Mutating a nanobody against a bacterial YlxR domain-containing protein

The starting design was a 119-residue nanobody that had no well-defined position on its target, a bacterial YlxR domain-containing protein. All structures and binding effects described here were computed, and none was tested experimentally.

Target sequence: MKVKKIPLRMCTGCMEMKPKKELIRVVRSQDGEVSMDLTGKKSGRGAYICKDIECLEKAFKTKRLSRNLDAVIDEEIYNRLREEIINE

Starting nanobody: EVQLVESGGGVVQPGGSLRLSCAASGFSFDYHQSSWVRQAPGKGPEWVSSIFKKDGDEMYADSVKGRFTISRDNSKNTLYLQMNSLRPEDTALYYCAKDNGEGGELDRSSQGTLVTVSS

Predicted complex (target, then binder):
């Protein structure tokens, strides 16, 4: 038996498996700050969402984003992340 | 070294049941988000179910809710998928996968075990 690397990740909004390049990583840093990780190189706990405001909204409303990041995501943080997707 | 060894696939009739197992070594399932993923012939991978490390919460794709059950035995470091009321559209290669311990990113998977549901 063998393991293989998976080139796909799951969007926490729509729960579909997609290539990593089609997703945006959201990261909670060691100091607790939540931000987009556009390069994939930020340290911390991560979660993926599609490059789609609807998926961010679903991940926020269902609390999946908070659960995957083990962090409180209030409306201020949500609005900042939403703005980052719009301005990408 | 990380190893994932799956078993339990096979051919069943519609309405039948199978239980898939995925034994792990080199890491602990109770510190990782673990998932079952399937891929039908000619199609892309489809997420089936996950179990979260911290609270053991379970999530299911709508297409399998009420029919499939994910579970984890931490003492045997083994992930399970109980599949009931199987339908022909459940035919696929099923594999288990784990995240990297940081949440959200599945980084390793097993080779897969074929489940065929046909009359």
């Amino acid at each position: 038996m063998k393991v293989k690397k998976i080139p796909l990740r799951m969007c926490t909004g729509c729960m579909e498996m997609k290539p990593k390049k089609e997703l945006i990583r959201v990261v909670r840093s060691q100091d607790g700050e939540v931000s987009m990780d556009l390069t994939g190189k930020k340290s911390g706990r991560g979660a993926y969402i599609c490059k789609d405001i609807e998926c961010l909204e679903k991940a926020f409303k269902t609390k999946r984003l908070s659960r995957n990041l083990d962090a409180v995501i209030d409306e201020e943080i949500y609005n900042r992340l939403r703005e980052e997707i719009i301005n990408e | 070294e990380v190893q994932l060894v799956e078993s339990g696939g096979g051919v069943v009739q519609p309405g039948g049941s199978l239980r898939l197992s995925c034994a792990a070594s080199g890491f602990s399932f109770d510190y990782h988000q673990s998932s079952w993923v399937r891929q039908a012939p000619g199609k892309g991978p489809e997420w089936v179910s996950s179990i979260f490390k911290k609270d053991g919460d379970e999530m299911y794709a709508d297409s399998v809710k009420g029919r499939f059950t994910i579970s984890r035995d931490n003492s045997k470091n083994t992930l399970y998928l109980q599949m009931n009321s199987l339908r022909p559209e459940d035919t696929a290669l099923y594999y288990c996968a784990k995240d990297n311990g940081e949440g959200g990113e599945l980084d390793r998977s097993s080779q897969g075990t074929l489940v065929t549901v046909s009359s």

Numbering runs sequentially along each chain, without an antibody scheme. Every mutation was in the nanobody, and each mutant was built on the best design so far, called the parent.

Binding with H32Y, F52Y and E102G, one mutation in each CDR loop, was predicted to hold about level. The mutant had no reliable placement either, so no contacts could be assigned, and the starting design remained the parent.

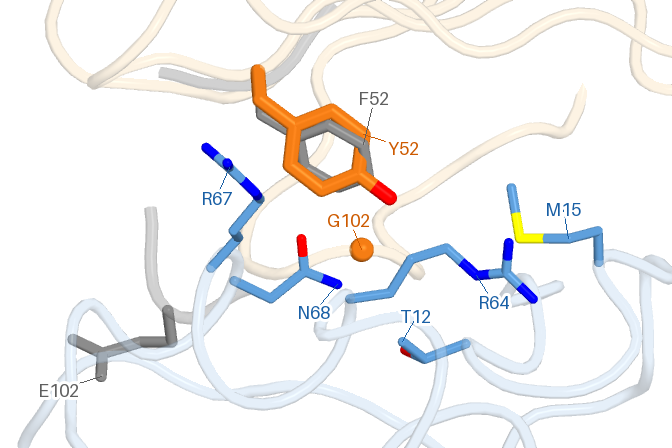
E102G and F52Y near target M15, R67 and N68, with the parent overlaid on the mutant's pose, old side chains gray, new ones orange and target residues blue. Dashes in these pictures mark polar contacts in a single prediction; the description keeps to bonds found in a majority of the models.

The predicted outcome of S50R and K54T around CDR2, with G103L in CDR3, was a loss of binding. Neither design docked convincingly, which left the loss unexplained.

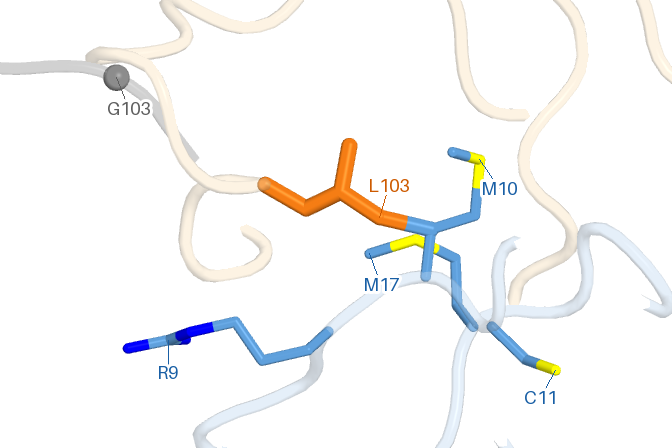
G103L near target R9, M10 and M17, with the parent overlaid on the mutant's pose.

The K54Y, M59Y and R108L mutant roughly maintained its computed affinity. Removing positive charges from CDR2 and CDR3 might have suited so basic a target, but the placement stayed uncertain and the mutations were dropped.

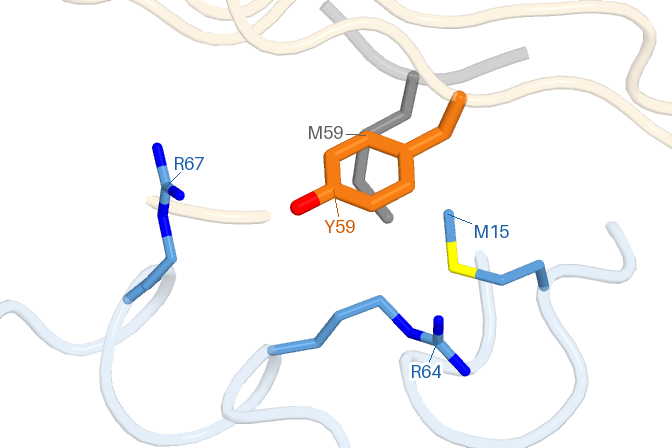
M59Y beside target M15, R64 and R67.

Judged against the parent, H32Y, K53R and D55G conferred no real change in predicted binding. A tyrosine in CDR1 and one fewer acid in CDR2 still left the nanobody's orientation unresolved.

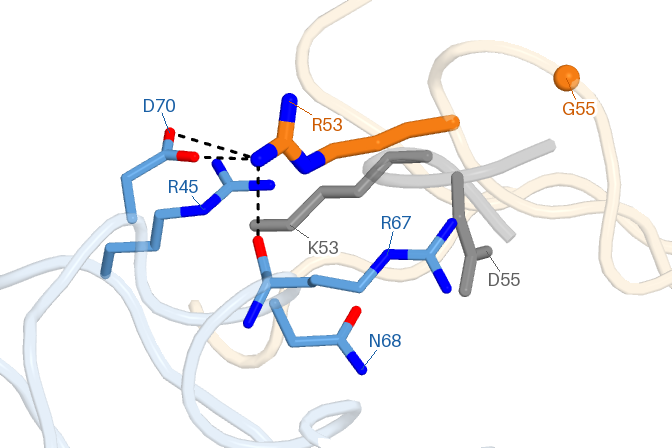
K53R and D55G near target R45, R67 and D70, with the parent superposed on the new pose.

The model suggested that F52D, D55R and E102Y left affinity lower than before. CDR2 lost a ring and had its charges rearranged while CDR3 lost an acid, but there was no trustworthy complex to show which mattered.

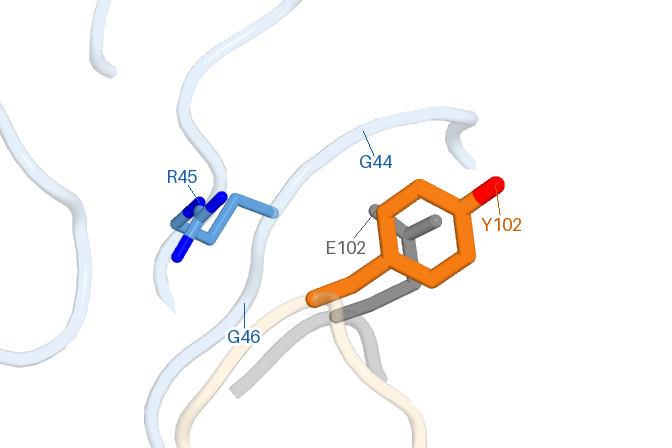
E102Y beside target G44, R45 and G46.

Binding with F52Y, D55E and E102Q was expected to stay much the same. These conservative mutations added a hydroxyl, lengthened one acid and neutralized another without producing a defined interface. The starting design was still the parent.

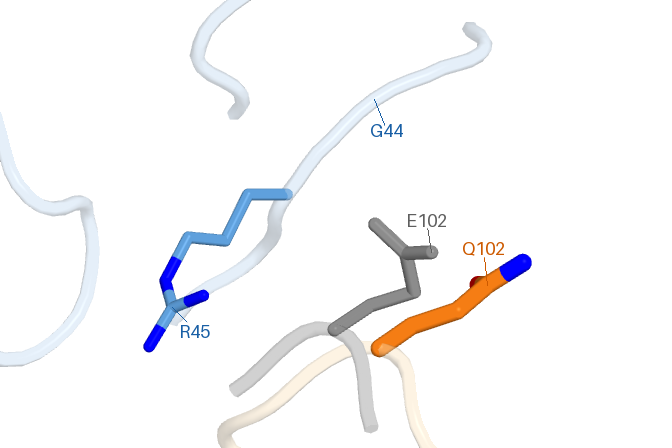
E102Q beside target G44 and R45.

The outcome of F52Y, K53R and D57Y, all in CDR2, was a large gain in predicted binding, and this mutant became the parent. The nanobody now had a definite pose. Its Y52 lay against target R67 and N68 and hydrogen bonded to N68, while its Y57 also rested on R67. Binder R53 had no persistent partner. Tyrosine suits such a site, offering a flat face to arginine and a hydroxyl to an amide. F52Y and K53R had both appeared earlier without benefit, which pointed to D57Y or the combination, although no mutant separated them.

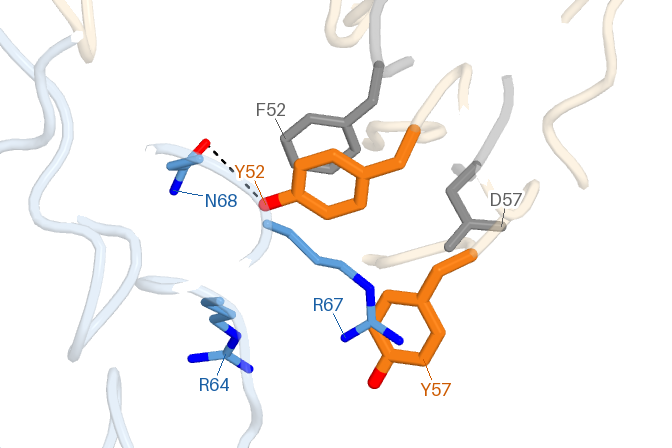
F52Y and D57Y beside target R64, R67 and N68.

The mutant with H32N and Q33T in CDR1 and G104Q in CDR3 had increased computed affinity and was carried forward. Binder H32 had simply leaned on target R45, whereas N32 also hydrogen bonded to it and to the backbone of target N68. Binder T33 turned a glancing contact with N68 into a hydrogen bond, and Q104 kept the backbone bond to target M10 while adding packing there. Nearby, binder L106 gained a backbone bond to target L8. The added hydrogen bonds plausibly helped, though no single mutation could be credited.

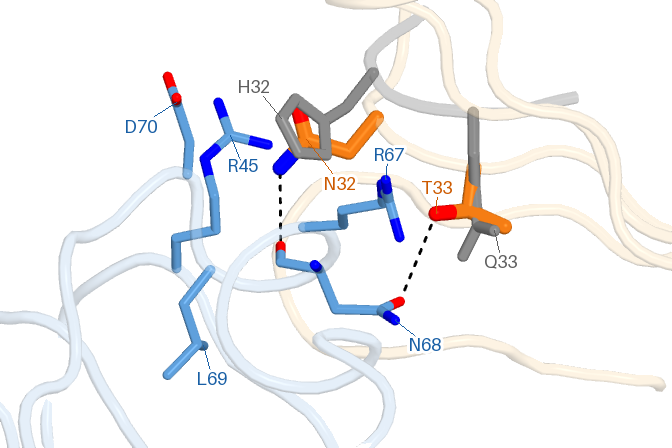
H32N and Q33T beside target R45, R67 and N68.

Against this new parent, N32Q, Y52H and G101Y conferred diminished binding in the model. Binder Q32, one methylene longer than asparagine, lost both hydrogen bonds. H52 bonded to the backbone of target R67 but let go of N68. Binder Y101 kept its backbone bond to target G46 and added packing on G44 and R45, yet the pose shifted and binder Q104 came off target M10. The loosened hold around target N68 probably contributed.

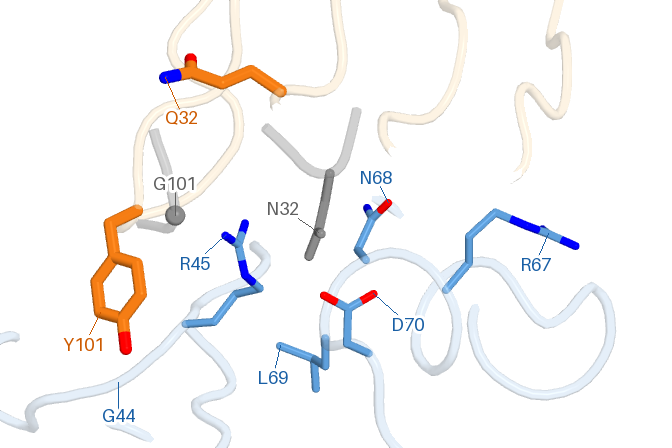
G101Y and N32Q near target G44, R45 and N68.

The model suggested that N32E, E102S and L106Q left affinity far lower than before. Binder E32 only grazed target R45 despite their opposite charges, suggesting that fit mattered more than charge there. In a shifted pose, binder S102 lost the packing and backbone hydrogen bond that E102 had made with target R25. The polar Q106 gave up leucine's contact with target M17 and its backbone bond to target L8.

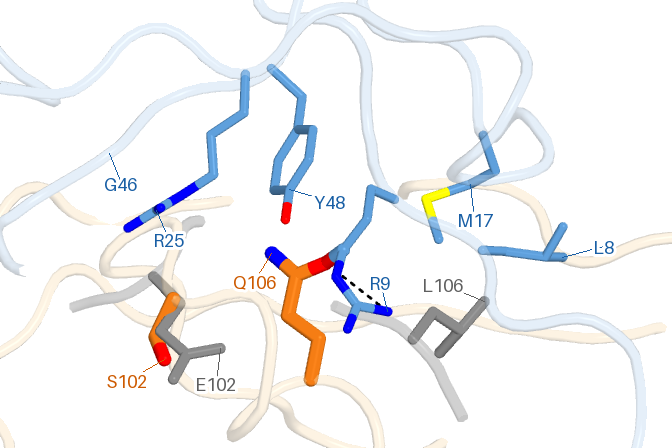
E102S and L106Q near target L8, M17, R25 and Y48.

Binding with D55I, G101N and D107P was predicted to worsen sharply. In the parent, D55 formed a salt bridge with target R67, G101 bonded to the backbone of target G46, and D107 touched target P7. The mutant could no longer be placed reliably. Losing the bridge and restricting the CDR3 backbone were both possible causes, but neither could be checked.

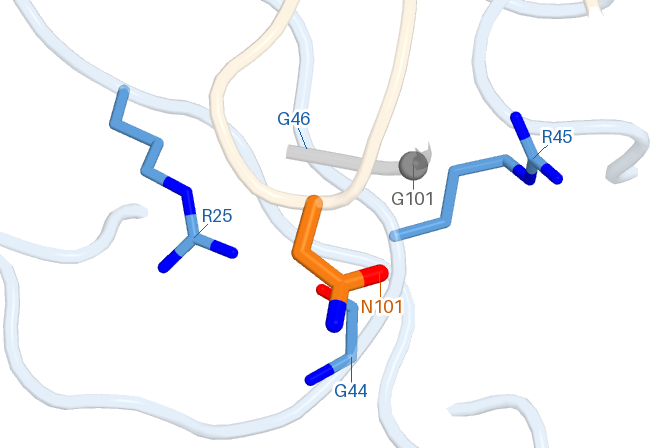
G101N near target R25, G44, R45 and G46.

The modeled outcome of T33R, D99S and R108I was a loss of binding. The long R33 merely brushed the target where threonine had bonded to target N68. Binder I108 lost arginine's packing against target K5 and L8, while S99 gave up only marginal contacts. The nanobody also moved, breaking its backbone bond to target M10, so the cost may have been spread across the interface.

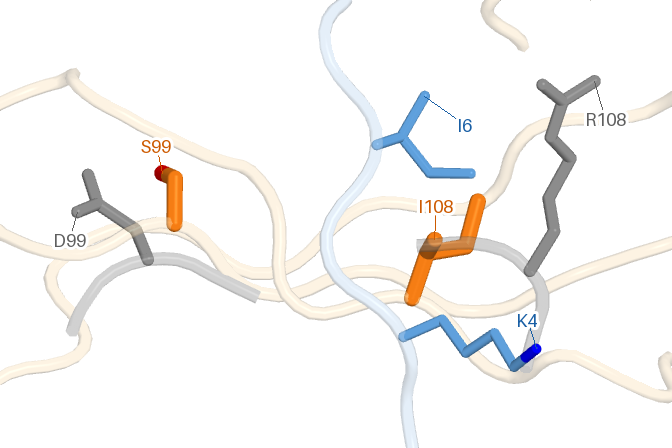
R108I and D99S with target K4 and I6, the parent overlaid on the mutant's pose.

The T33Q, Q104G and D107Y mutant's predicted affinity increased, making it the next parent. Two of these mutations restored starting residues: Q33 kept the hydrogen bond to target N68, and G104 kept the backbone bond to target M10. Where binder D107 had touched target P7, Y107 lay against V3 and K5 in the target's N-terminal stretch. The pose shifted, bringing binder V2 and L4 onto target V3 and giving binder E102 a salt bridge with target R25, although binder G101 lost its bond to target G46. A ring covering a valine and a lysine's aliphatic stem was an appealing explanation, but the reversions may have contributed too.

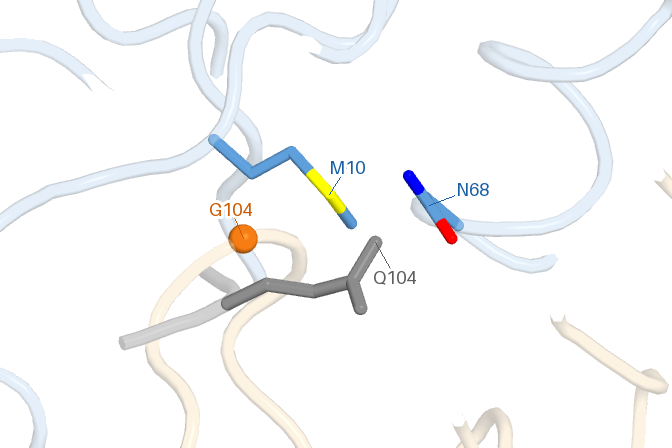
Q104G with target M10 and N68.

Compared with that parent, Y52D, Y57D and G101P conferred greatly diminished predicted binding. Binder D57 made a salt bridge with target R67, but D52 hardly reached that arginine and lost target N68. Proline, which is rigid and lacks an amide hydrogen, did not keep the backbone bond from binder G101 to target R45. The hydrogen bonds of binder N32 and the salt bridge of D55 also went. One new charge pair apparently could not repay those losses.

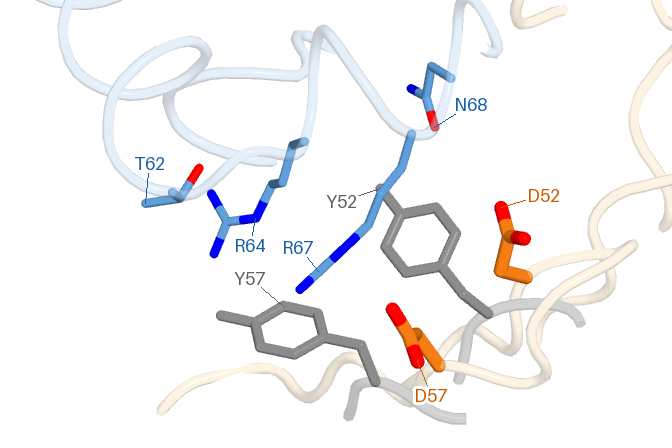
Y52D and Y57D near target R64, R67 and N68.

In the model, N32Y, E102R and L106F left affinity lower than the parent's. The bulky Y32 made no lasting contact in place of asparagine's hydrogen bonds. Binder E102 had paired with target R25 and bonded to target G46 and Y48. R102 found the backbone of target G40 and K42, but put a positive charge next to R25, probably at a cost. Binder F106 kept leucine's contacts and added target M17, so it looked the least disruptive.

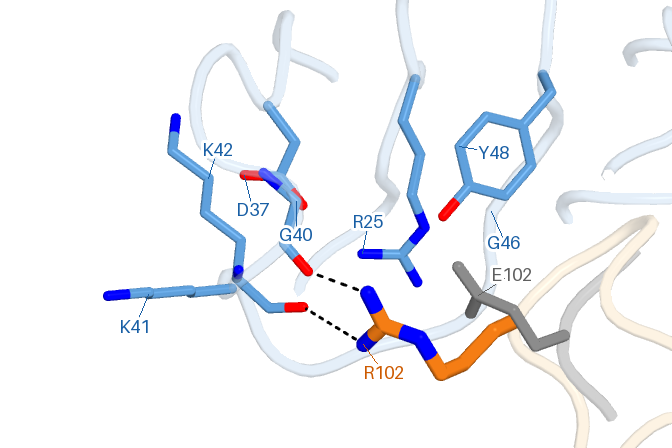
E102R near target R25, G40, K42 and Y48.

Binding with G101A, G103Q and Y107E was computed to worsen greatly. The two glycines had made backbone hydrogen bonds to target R45 and G46, respectively, and their replacements only skimmed the surface, as though the loop had little room for side chains. Binder E107 lost the tyrosine's packing, and binder V2 and L4 left target V3 as the pose changed.

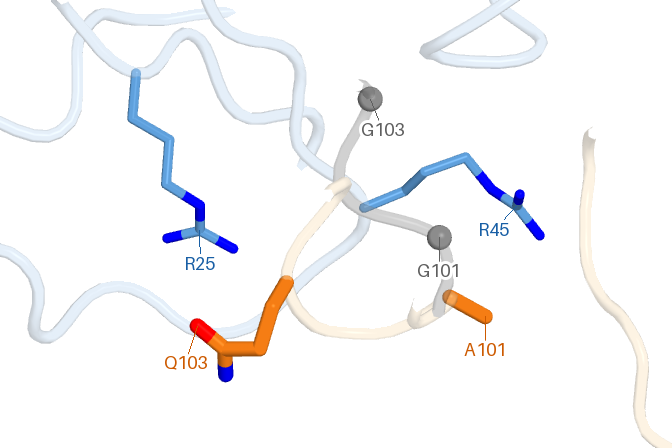
G103Q and G101A near target R25 and R45, with the parent superposed on the new pose.

The predicted outcome of N32D, E105A and L106F was a large loss of binding. Binder D32 formed a salt bridge with target R45 but lost the bond to the target N68 backbone, plausibly because aspartate lacks asparagine's side-chain donor. Binder A105 still touched target R9 but could not pair with target K5. Binder E102 took up that lysine instead, abandoning target R25 and its bond to G46. F106 again added contact with target M17, which did not rescue the mutant.

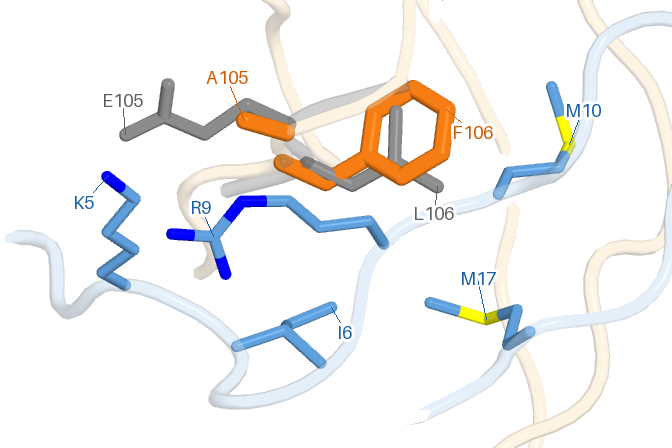
L106F and E105A near target K5, I6, R9, M10 and M17.

The Y52F, Y57D and Y107D mutant's expected affinity decreased steeply. Binder F52 stayed on target R67 but, lacking the hydroxyl, no longer held target N68. Binder D57 again paired with R67, while D107 lost its hold on target V3 and K5. The pose shifted, parting binder V2 and L4 from target V3 and binder E102 from target R25. With three tyrosines changed together, their shares of the loss could not be separated.

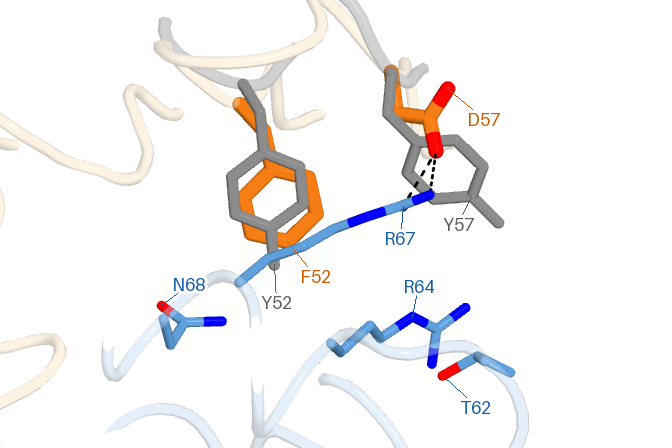
Y52F and Y57D near target R64, R67 and N68.

The best design overall was the parent produced by T33Q, Q104G and D107Y. It differed from the start by H32N, F52Y, K53R, D57Y and D107Y, had a confidently modeled interface, and was predicted to bind far better.

Final nanobody: EVQLVESGGGVVQPGGSLRLSCAASGFSFDYNQSSWVRQAPGKGPEWVSSIYRKDGYEMYADSVKGRFTISRDNSKNTLYLQMNSLRPEDTALYYCAKDNGEGGELYRSSQGTLVTVSS

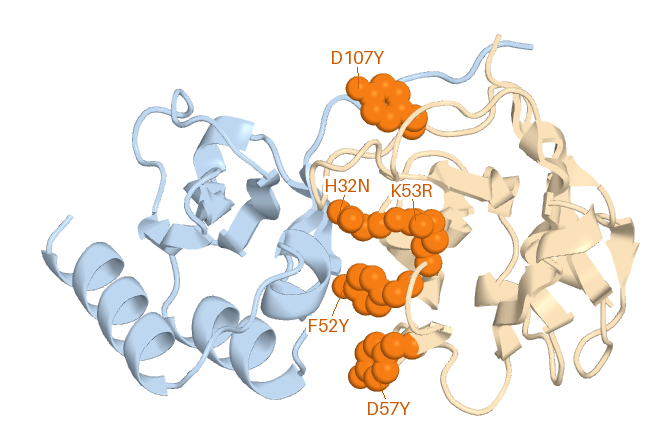
The final complex, with the target pale blue, the nanobody pale orange and side chains that differ from the start as orange spheres.

The predictions favored a binder that met this basic target with tyrosines and a few well-placed acids, although mutations always came in groups, so each preference was an inference. Around target R45, R67 and N68, they favored asparagine at binder position 32, a neutral hydrogen-bonding residue such as glutamine or threonine at 33, and tyrosines at 52 and 57. Binder D30 and D55 supplied salt bridges to the two arginines.

In CDR3, the favored pattern was glycine at 101 and 103 for close backbone bonding, with E102 facing target R25 and E105 facing target K5. Position 104 bonded through its backbone as either glycine or glutamine. Binder L106 and Y107 provided packing along the target's N-terminal stretch, while framework residues V37, P45 and W47 covered the patch formed by target M10, M15 and M17.

The predictions argued against enlarging or charging binder position 32, replacing the glycines at 101 and 103, or removing the paired glutamates. They also argued against adding acids simply because the target is basic: every mutant that introduced one at 32, 52, 57 or 107 was predicted to bind far worse, even when a new salt bridge formed.